# Substitutions in a minibinder against RsmD

The target was the 16S rRNA (guanine(966)-N(2))-methyltransferase RsmD from Thermoflavifilum.

Target sequence: MRIISGSWKGRKFSPPAGFRSRPTSDRAKEGLFNILQHRLDLSGMEALDLFAGTGSVGYELASRGAQRVVMVDHHRKVVQFIQQQIRQWGMTTCEAIQADAWYFIKHTPEKFDLIFADPPYEMEDVRLLPDTILQHGLLKKDGWLVLEHIAQIHFDHHPHLMFSRRYGKTMFSFFRDQPQSSSEPLSAPNS

Starting binder sequence: DEILRRLRRYLRFLRDSAEARRRVRRRGESRAERDEFERFMRARERNEREQFLWNVARALERRR

Predicted structure:
Amino acid sequence: MRIISGSWKGRKFSPPAGFRSRPTSDRAKEGLFNILQHRLDLSGMEALDLFAGTGSVGYELASRGAQRVVMVDHHRKVVQFIQQQIRQWGMTTCEAIQADAWYFIKHTPEKFDLIFADPPYEMEDVRLLPDTILQHGLLKKDGWLVLEHIAQIHFDHHPHLMFSRRYGKTMFSFFRDQPQSSSEPLSAPNS
Amino acid sequence: DEILRRLRRYLRFLRDSAEARRRVRRRGESRAERDEFERFMRARERNEREQFLWNVARALERRR
Repeated sequence: MRIISGSWKGRKFSPPAGFRSRPTSDRAKEGLFNILQHRLDLSGMEALDLFAGTGSVGYELASRGAQRVVMVDHHRKVVQFIQQQIRQWGMTTCEAIQADAWYFIKHTPEKFDLIFADPPYEMEDVRLLPDTILQHGLLKKDGWLVLEHIAQIHFDHHPHLMFSRRYGKTMFSFFRDQPQSSSEPLSAPNS
Repeated sequence: DEILRRLRRYLRFLRDSAEARRRVRRRGESRAERDEFERFMRARERNEREQFLWNVARALERRR
């Protein structure tokens, strides 16, 4: 696994054997960041990687100029791995936190410009994540939530969904908290 | 400068933590919920302090 672009481009990392996390493909990560860089200015952002795993997305955010990247994972060895990596590379904008993700959402005092969530595929509550994150107010104004999930999960009727993009077996769904700006009542085309 | 930027962020975290504690008290949560929240916040404050100190030390090294 490697960092694709930015100040730490080309840095490689290999988590210890026994990590349960499935590695995010470089192709899916490249596709995700092509979208993010075309739509957002990652430079200066405060970001959250809520199910950090190996830290791949979190490292990429930092490498591409995010000024703060908080990486959360419940597994102690995962967090220790991330902490060692960010210290070795001198990624002073990164921070690794051991916490349960649902508990972090409920209790963190912080708000973010970008939240990335890649929960385990086995998690039955994945469909609840967007509403839970939005309801606890973790997004700053104009902030984006990106959920990585299996393509069999659908958010087509979710009022905060902006769009989804598929990369093989993986899908990214993009959410915002802010409603569409409209000074006039919507006409019949909304149905 | 970088050290001032990091100090401002750390102070913001402390302020936001104090506000979060006040919100928990106003909600009237159970003793178990308050204890769980306090353990979380103490761990976060320790981590943020360590991160701040590490960042300042590195910034001072680069100034040399």

All structures and effects on binding described here came from computation rather than experiment.

## Round 1: E48D

E48D shortened Glu48 in the binder's second helix, which formed a salt bridge with target Arg68 but lay near the like charges of target Glu95 and Glu110. The substitution was predicted to impair binding and was dropped. Asp48 kept the bridge and no longer approached Glu110, while binder Arg6 stopped packing against target Thr92. These small shifts did not clearly explain the result.

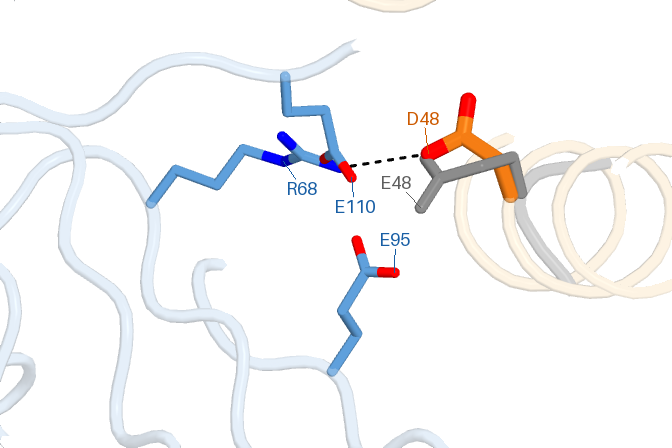
E48D with target Arg68, Glu95 and Glu110, showing the old side chain in gray, the new one in orange and target residues in blue. Each close-up shows one of several predicted models, with close polar atoms joined by dashes; some don't hold up in repeat predictions, and the text doesn't count them.

## Round 2: E33D, M41G

Both substitutions fell in helix 2, where Glu33 grazed target Lys106 and Met41 rested on target Pro109. The calculation strongly disfavored the pair, leaving the parent sequence unchanged. The variant could not be placed reliably on the target. Glycine removes a nonpolar side chain and tends to destabilize helices, a plausible cause, although M41G was not tested alone.

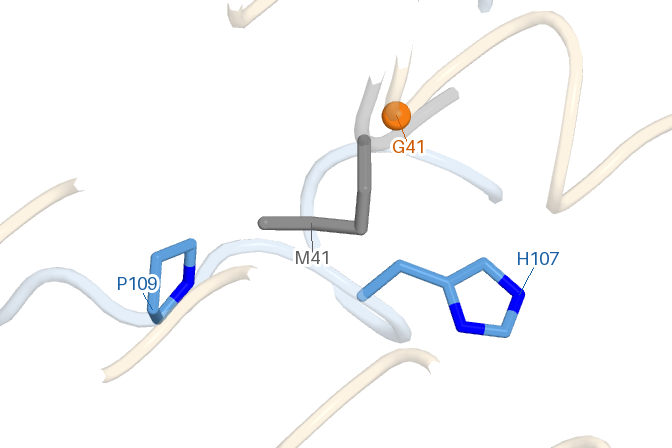
M41G with target His107 and Pro109.

## Round 3: N55S

Asn55, in helix 2, hydrogen-bonded to the backbone of target Thr92. Replacing it with serine was predicted to boost binding greatly, and the variant became the parent sequence. Ser55 packed against Thr92, and binder Gln51 gained a hydrogen bond to that residue's backbone. The smaller side chain may have let the helix settle more comfortably against this target loop.

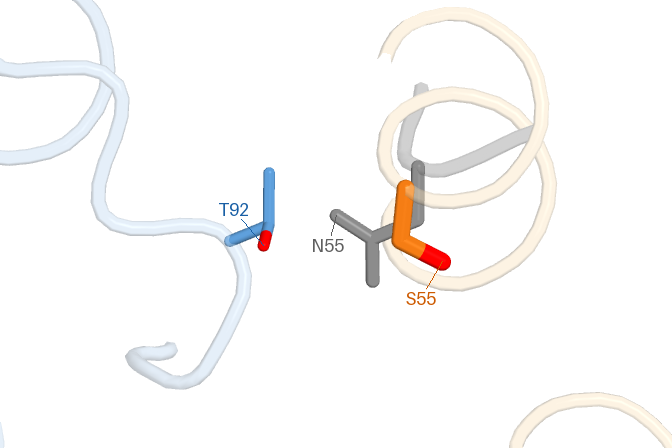
N55S beside target Thr92.

## Round 4: R6T, R23Q, E33Q, E50L

In helix 1, Arg6 hydrogen-bonded to the side chain and backbone of target Thr92, while Arg23 had no stable partner on the target. In helix 2, Glu33 and Glu50 brushed target Tyr103 and Arg87, respectively. The set was predicted to diminish binding and was not kept.

Of the new residues, only Gln33 reached the target, lightly, at Lys106. Binder Asp16 left target Pro109, and hydrogen bonds from binder Phe37 to target Tyr103 and from binder Asn47 to target Glu95 disappeared. The cost may have come from these scattered losses, with no single substitution identifiable as the cause.

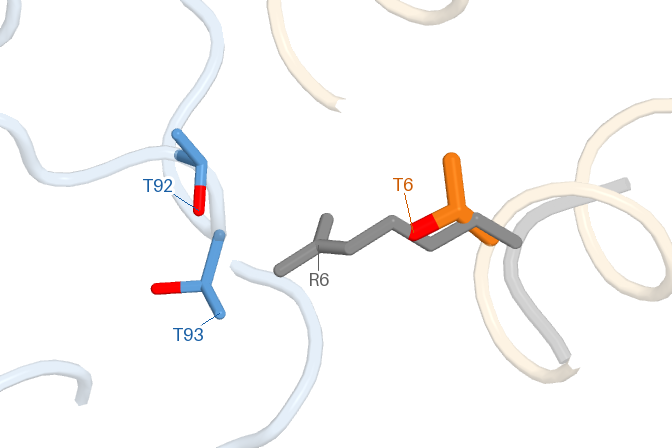
R6T with target Thr92 and Thr93.

## Round 5: R12N, F13E, M41I, Q51H

Binder Arg12 formed a salt bridge with target Glu46, Phe13 lay against target Pro109 and Glu110, and Met41 also met Pro109. Binder Gln51 hydrogen-bonded to the target backbone at Thr92 and Cys94 and leaned on Glu95. This combination was heavily disfavored by the calculation and discarded. No dependable binding arrangement emerged. Placing a glutamate near Glu110 while removing a salt bridge could have contributed, but the effects were not separated.

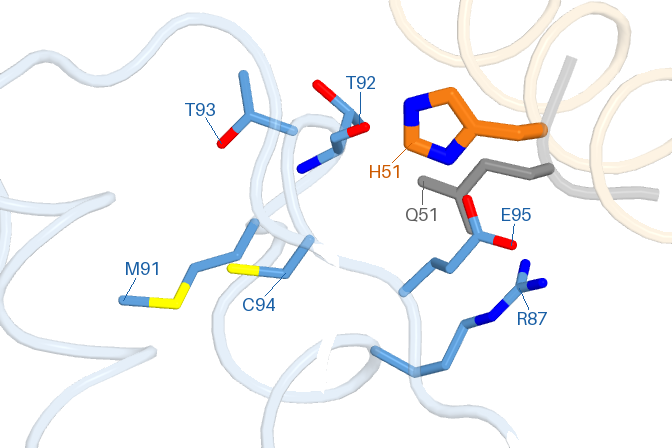
Q51H, overlaid on the parent's pose, with target Arg87 and the stretch from Met91 to Glu95.

## Round 6: R44A

Arg44, in the middle of helix 2, formed salt bridges with target Glu95 and Glu110 and packed against target Ile97, close to the positive charge of target Arg68. Truncation to alanine was predicted to impair binding severely, so arginine stayed. The binder adopted a different pose, with Ala44 against target Ile35. A large side chain here probably helped anchor it at the original site.

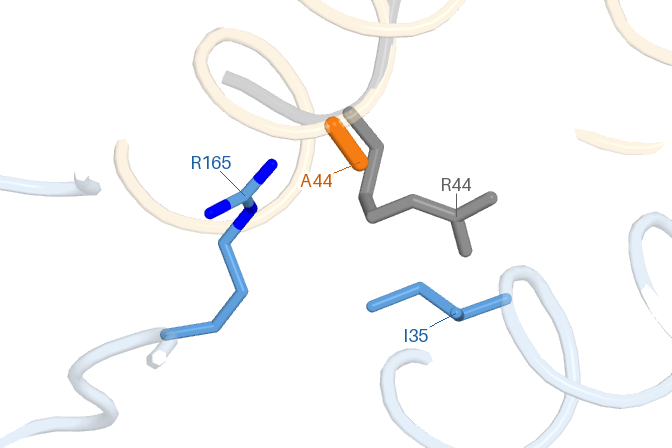
R44A with target Ile35 and Arg165, the parent binder superimposed on the new pose.

## Round 7: A20K, R58V

Ala20 in helix 1 only skimmed target Pro109, and Arg58 in helix 2 rested against target Thr92. Together the substitutions were predicted to improve binding, and both entered the parent sequence. Lys20 hydrogen-bonded to the backbone of target Lys106 and packed against target His107, while Val58 preserved the Thr92 contact. Lysine's reach to the end of a target helix, where backbone carbonyls are often exposed, was a likely benefit, though valine may also have helped.

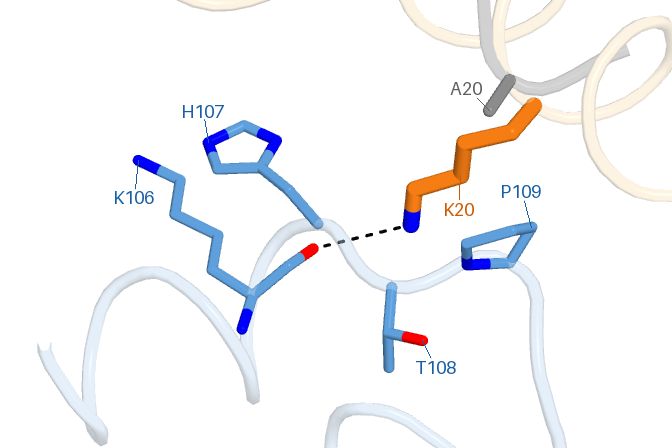
A20K with target Lys106, His107, Thr108 and Pro109.

## Round 8: K20R, R44Y

This round replaced binder Lys20, which engaged target Lys106 and His107, and binder Arg44, which contacted target Glu95, Ile97 and Glu110. Predicted binding was essentially unchanged, and the parent sequence was retained.

Arg20 hydrogen-bonded to the target backbone from Lys106 to Thr108. Tyr44 nestled among target Ile97, Phe104, Thr108 and Pro109, with hydrogen bonds to Thr108 and Glu110, while binder Asp16 lost its Pro109 contact. Aromatic packing and hydroxyl bonding apparently could stand in for the salt bridges, as alanine could not.

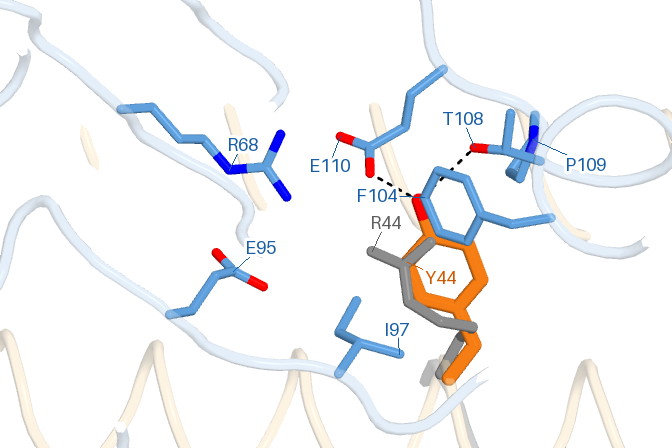
R44Y with target Arg68, Glu95, Ile97, Phe104 and Thr108 to Glu110.

## Round 9: R62L

Arg62, near the binder's C-terminus, made only glancing contact with target Gly90. The calculation neither favored nor disfavored leucine, which was not adopted. Leu62 had no persistent target contact, suggesting that this position lay at the fringe of the interface.

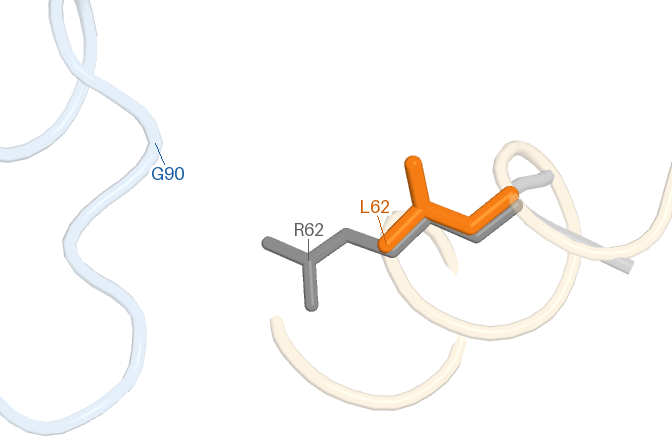
R62L near target Gly90.

## Round 10: F13L, D16N, F37Y, E48M

Binder Phe13 and Asp16 both touched target Pro109, with Phe13 also covering Glu110. Binder Phe37 packed against target His107 and made a backbone hydrogen bond to target Tyr103, and Glu48 paired with target Arg68. The calculation disfavored the variant, and it was set aside.

Tyr37 reproduced the old contacts, but Leu13 shifted to Arg68, Asn16 scarcely reached Pro109, and Met48 traded the salt bridge for packing against Glu110. Poorer coverage of Pro109 was one possible explanation.

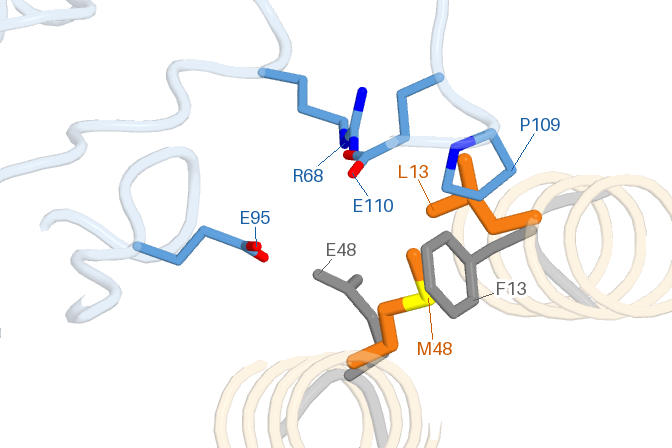
E48M and F13L with target Arg68, Glu95, Pro109 and Glu110.

## Round 11: R9E, S17W, R44N, W54E

In helix 1, Arg9 lay against target Arg68 and Ser17 grazed target Pro109. In helix 2, Arg44 bridged target Glu95 and Glu110, and Trp54 covered target Arg87, Gly90, Met91 and Thr92. These substitutions were predicted to diminish binding sharply, and none was kept. The modelled placement was too uncertain to assign contacts. Losing the large side chains at binder positions 44 and 54 was a plausible cause, though not an isolated one.

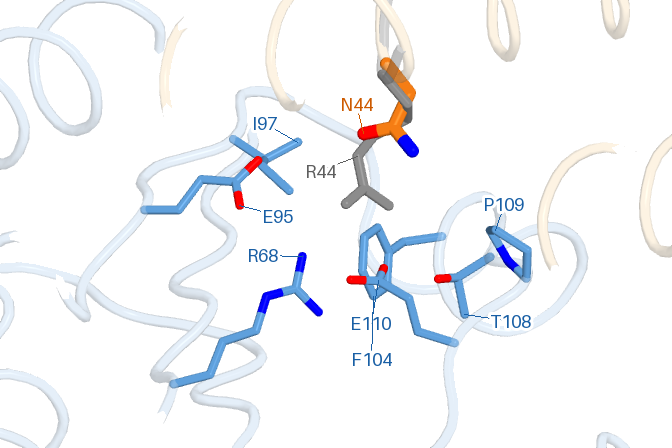
R44N, overlaid on the parent's pose, with target residues including Glu95, Ile97, Phe104 and Glu110.

## Round 12: N47Y, E48D

Binder Asn47 hydrogen-bonded to target Glu95, and its neighbor Glu48 paired with target Arg68. Changing both made little difference to predicted binding, so the parent sequence stood.

Tyr47 lay along target Ala96, Ile97 and Gln98, bonding to the Gln98 backbone. Asp48 kept the salt bridge and added a backbone hydrogen bond to Glu95. Binder Glu36 gained polar contacts with target Lys106 and His107, but binder Asp16 lost its packing and Phe37 its hydrogen bond. Since E48D alone had been disfavored in an earlier parent, tyrosine may have offset its cost.

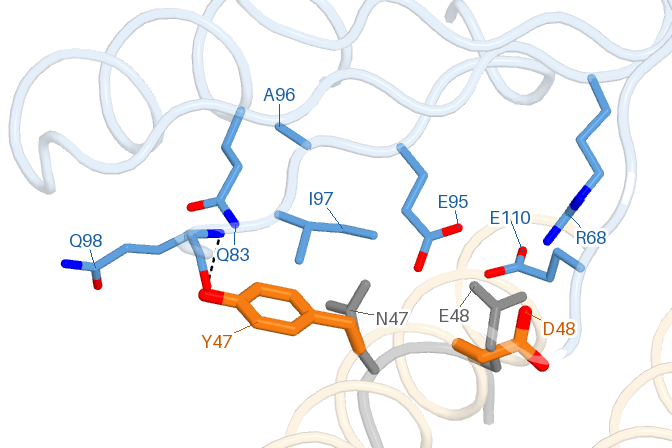
N47Y and E48D with target Arg68, Gln83, Glu95 to Gln98, and Glu110.

## Round 13: R9K, F13A, S17N, K20Y

All four positions were in helix 1. Arg9 touched target Arg68, Phe13 covered target Pro109 and Glu110, Ser17 brushed Pro109, and Lys20 engaged target Lys106 and His107. The set was predicted to impair binding greatly and was rejected.

Tyr20 hydrogen-bonded to Lys106 and His107 and reached Pro109, but Lys9 and Asn17 made only faint contacts, and Ala13 made no lasting one. Binder Asp16 also left Pro109, and binder Arg6 lost its bond to the target Thr92 backbone. Removal of the Phe13 ring may have loosened the helix more than tyrosine could compensate for.

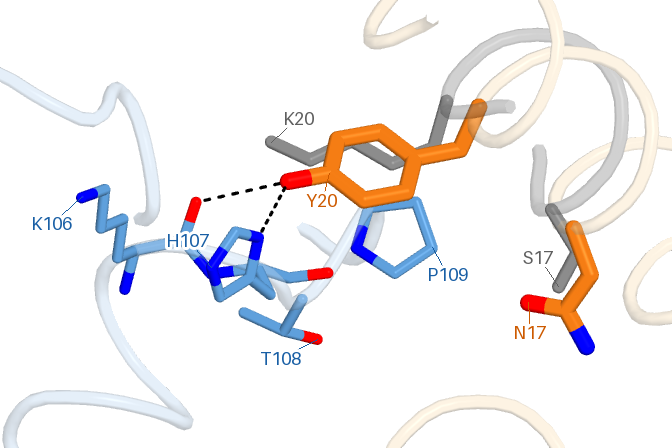
K20Y and S17N with target Lys106 to Pro109.

## Round 14: R44Y, N47V, E48T, Q51N

These helix 2 positions surrounded target Glu95. Arg44 formed a salt bridge with it, Asn47 hydrogen-bonded to it, Glu48 sat near it while pairing with target Arg68, and Gln51 packed against it while bonding to the nearby target backbone. The calculation favored the combination, which became the parent sequence.

Tyr44 packed against target Ile97, Phe104 and Thr108 to Glu110, hydrogen-bonding to Thr108 and Glu110. Val47 rested on Glu95, Thr48 hydrogen-bonded to it, and Asn51 kept the backbone bond to target Thr92 but not that to Cys94. Neutral residues at 44 and 48 may have relieved repulsion on this mixed-charge surface while preserving polar contacts. R44Y had brought no net gain alongside K20R, so the credit belonged to the set.

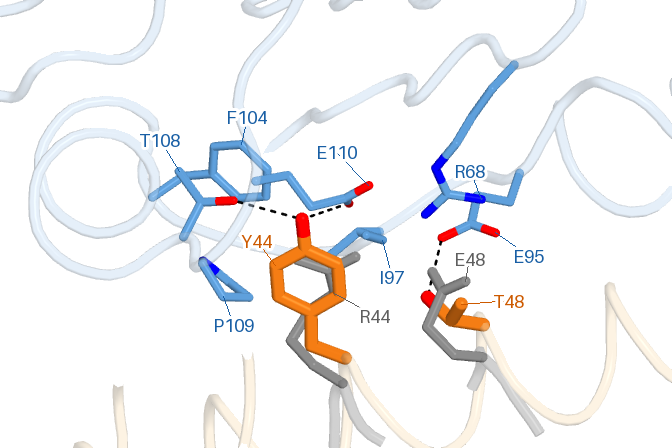
R44Y and E48T with target Arg68, Glu95, Ile97, Phe104 and Thr108 to Glu110.

## Round 15: R6Q

Arg6 in helix 1 hydrogen-bonded to target Thr92. Glutamine was predicted to leave binding about the same and was not carried forward. Gln6 found no stable partner on the target, so the bond probably contributed little.

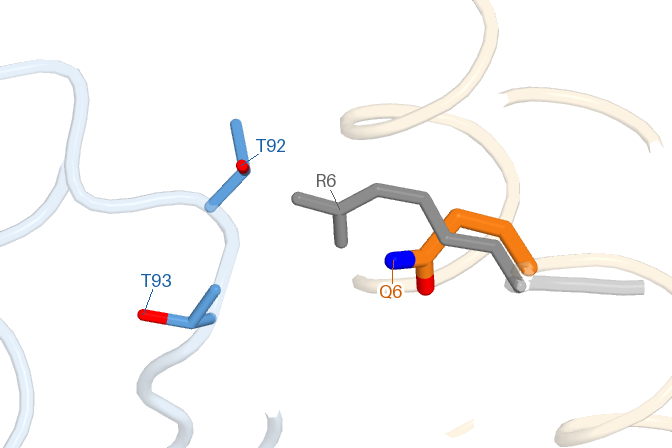
R6Q with target Thr92 and Thr93.

## Final design: A20K, R44Y, N47V, E48T, Q51N, N55S, R58V

The best design combined rounds 3, 7 and 14, whose substitutions were together predicted to improve binding greatly over the start.

Final binder sequence: DEILRRLRRYLRFLRDSAEKRRRVRRRGESRAERDEFERFMRAYERVTRENFLWSVAVALERRR

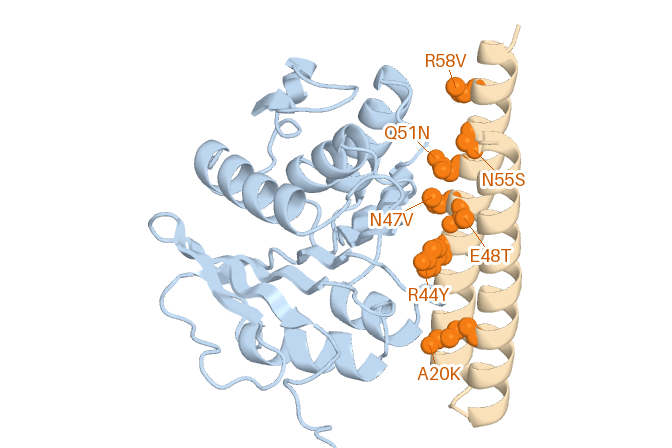
The final complex, with the target in pale blue, the binder in pale orange and side chains that differ from the start as orange spheres.

The predictions favored a binder that covered the target patch around Ile97, Tyr103, Phe104, His107 and Pro109 with large side chains, here Phe13, Phe37, Phe40, Met41 and Tyr44. Position 44 accommodated arginine or tyrosine, and a long hydrogen-bond donor such as Lys20 reached the target backbone at the patch's edge.

Around target Glu95, the preferred combination was compact and uncharged: Val47, Thr48 and Asn51. At the target Thr92 loop, small Ser55 gave the clearest individual gain, flanked by bulky Trp54 and nonpolar Val58. Binder Arg12 retained a salt bridge to target Glu46, whereas positions 6 and 62 tolerated the single substitutions tried.

The predictions argued against alanine at binder position 44 and against E48D on its own. Less directly, since they came in groups, they also discouraged removing the aromatic rings at 13 or 54 and placing glycine at 41.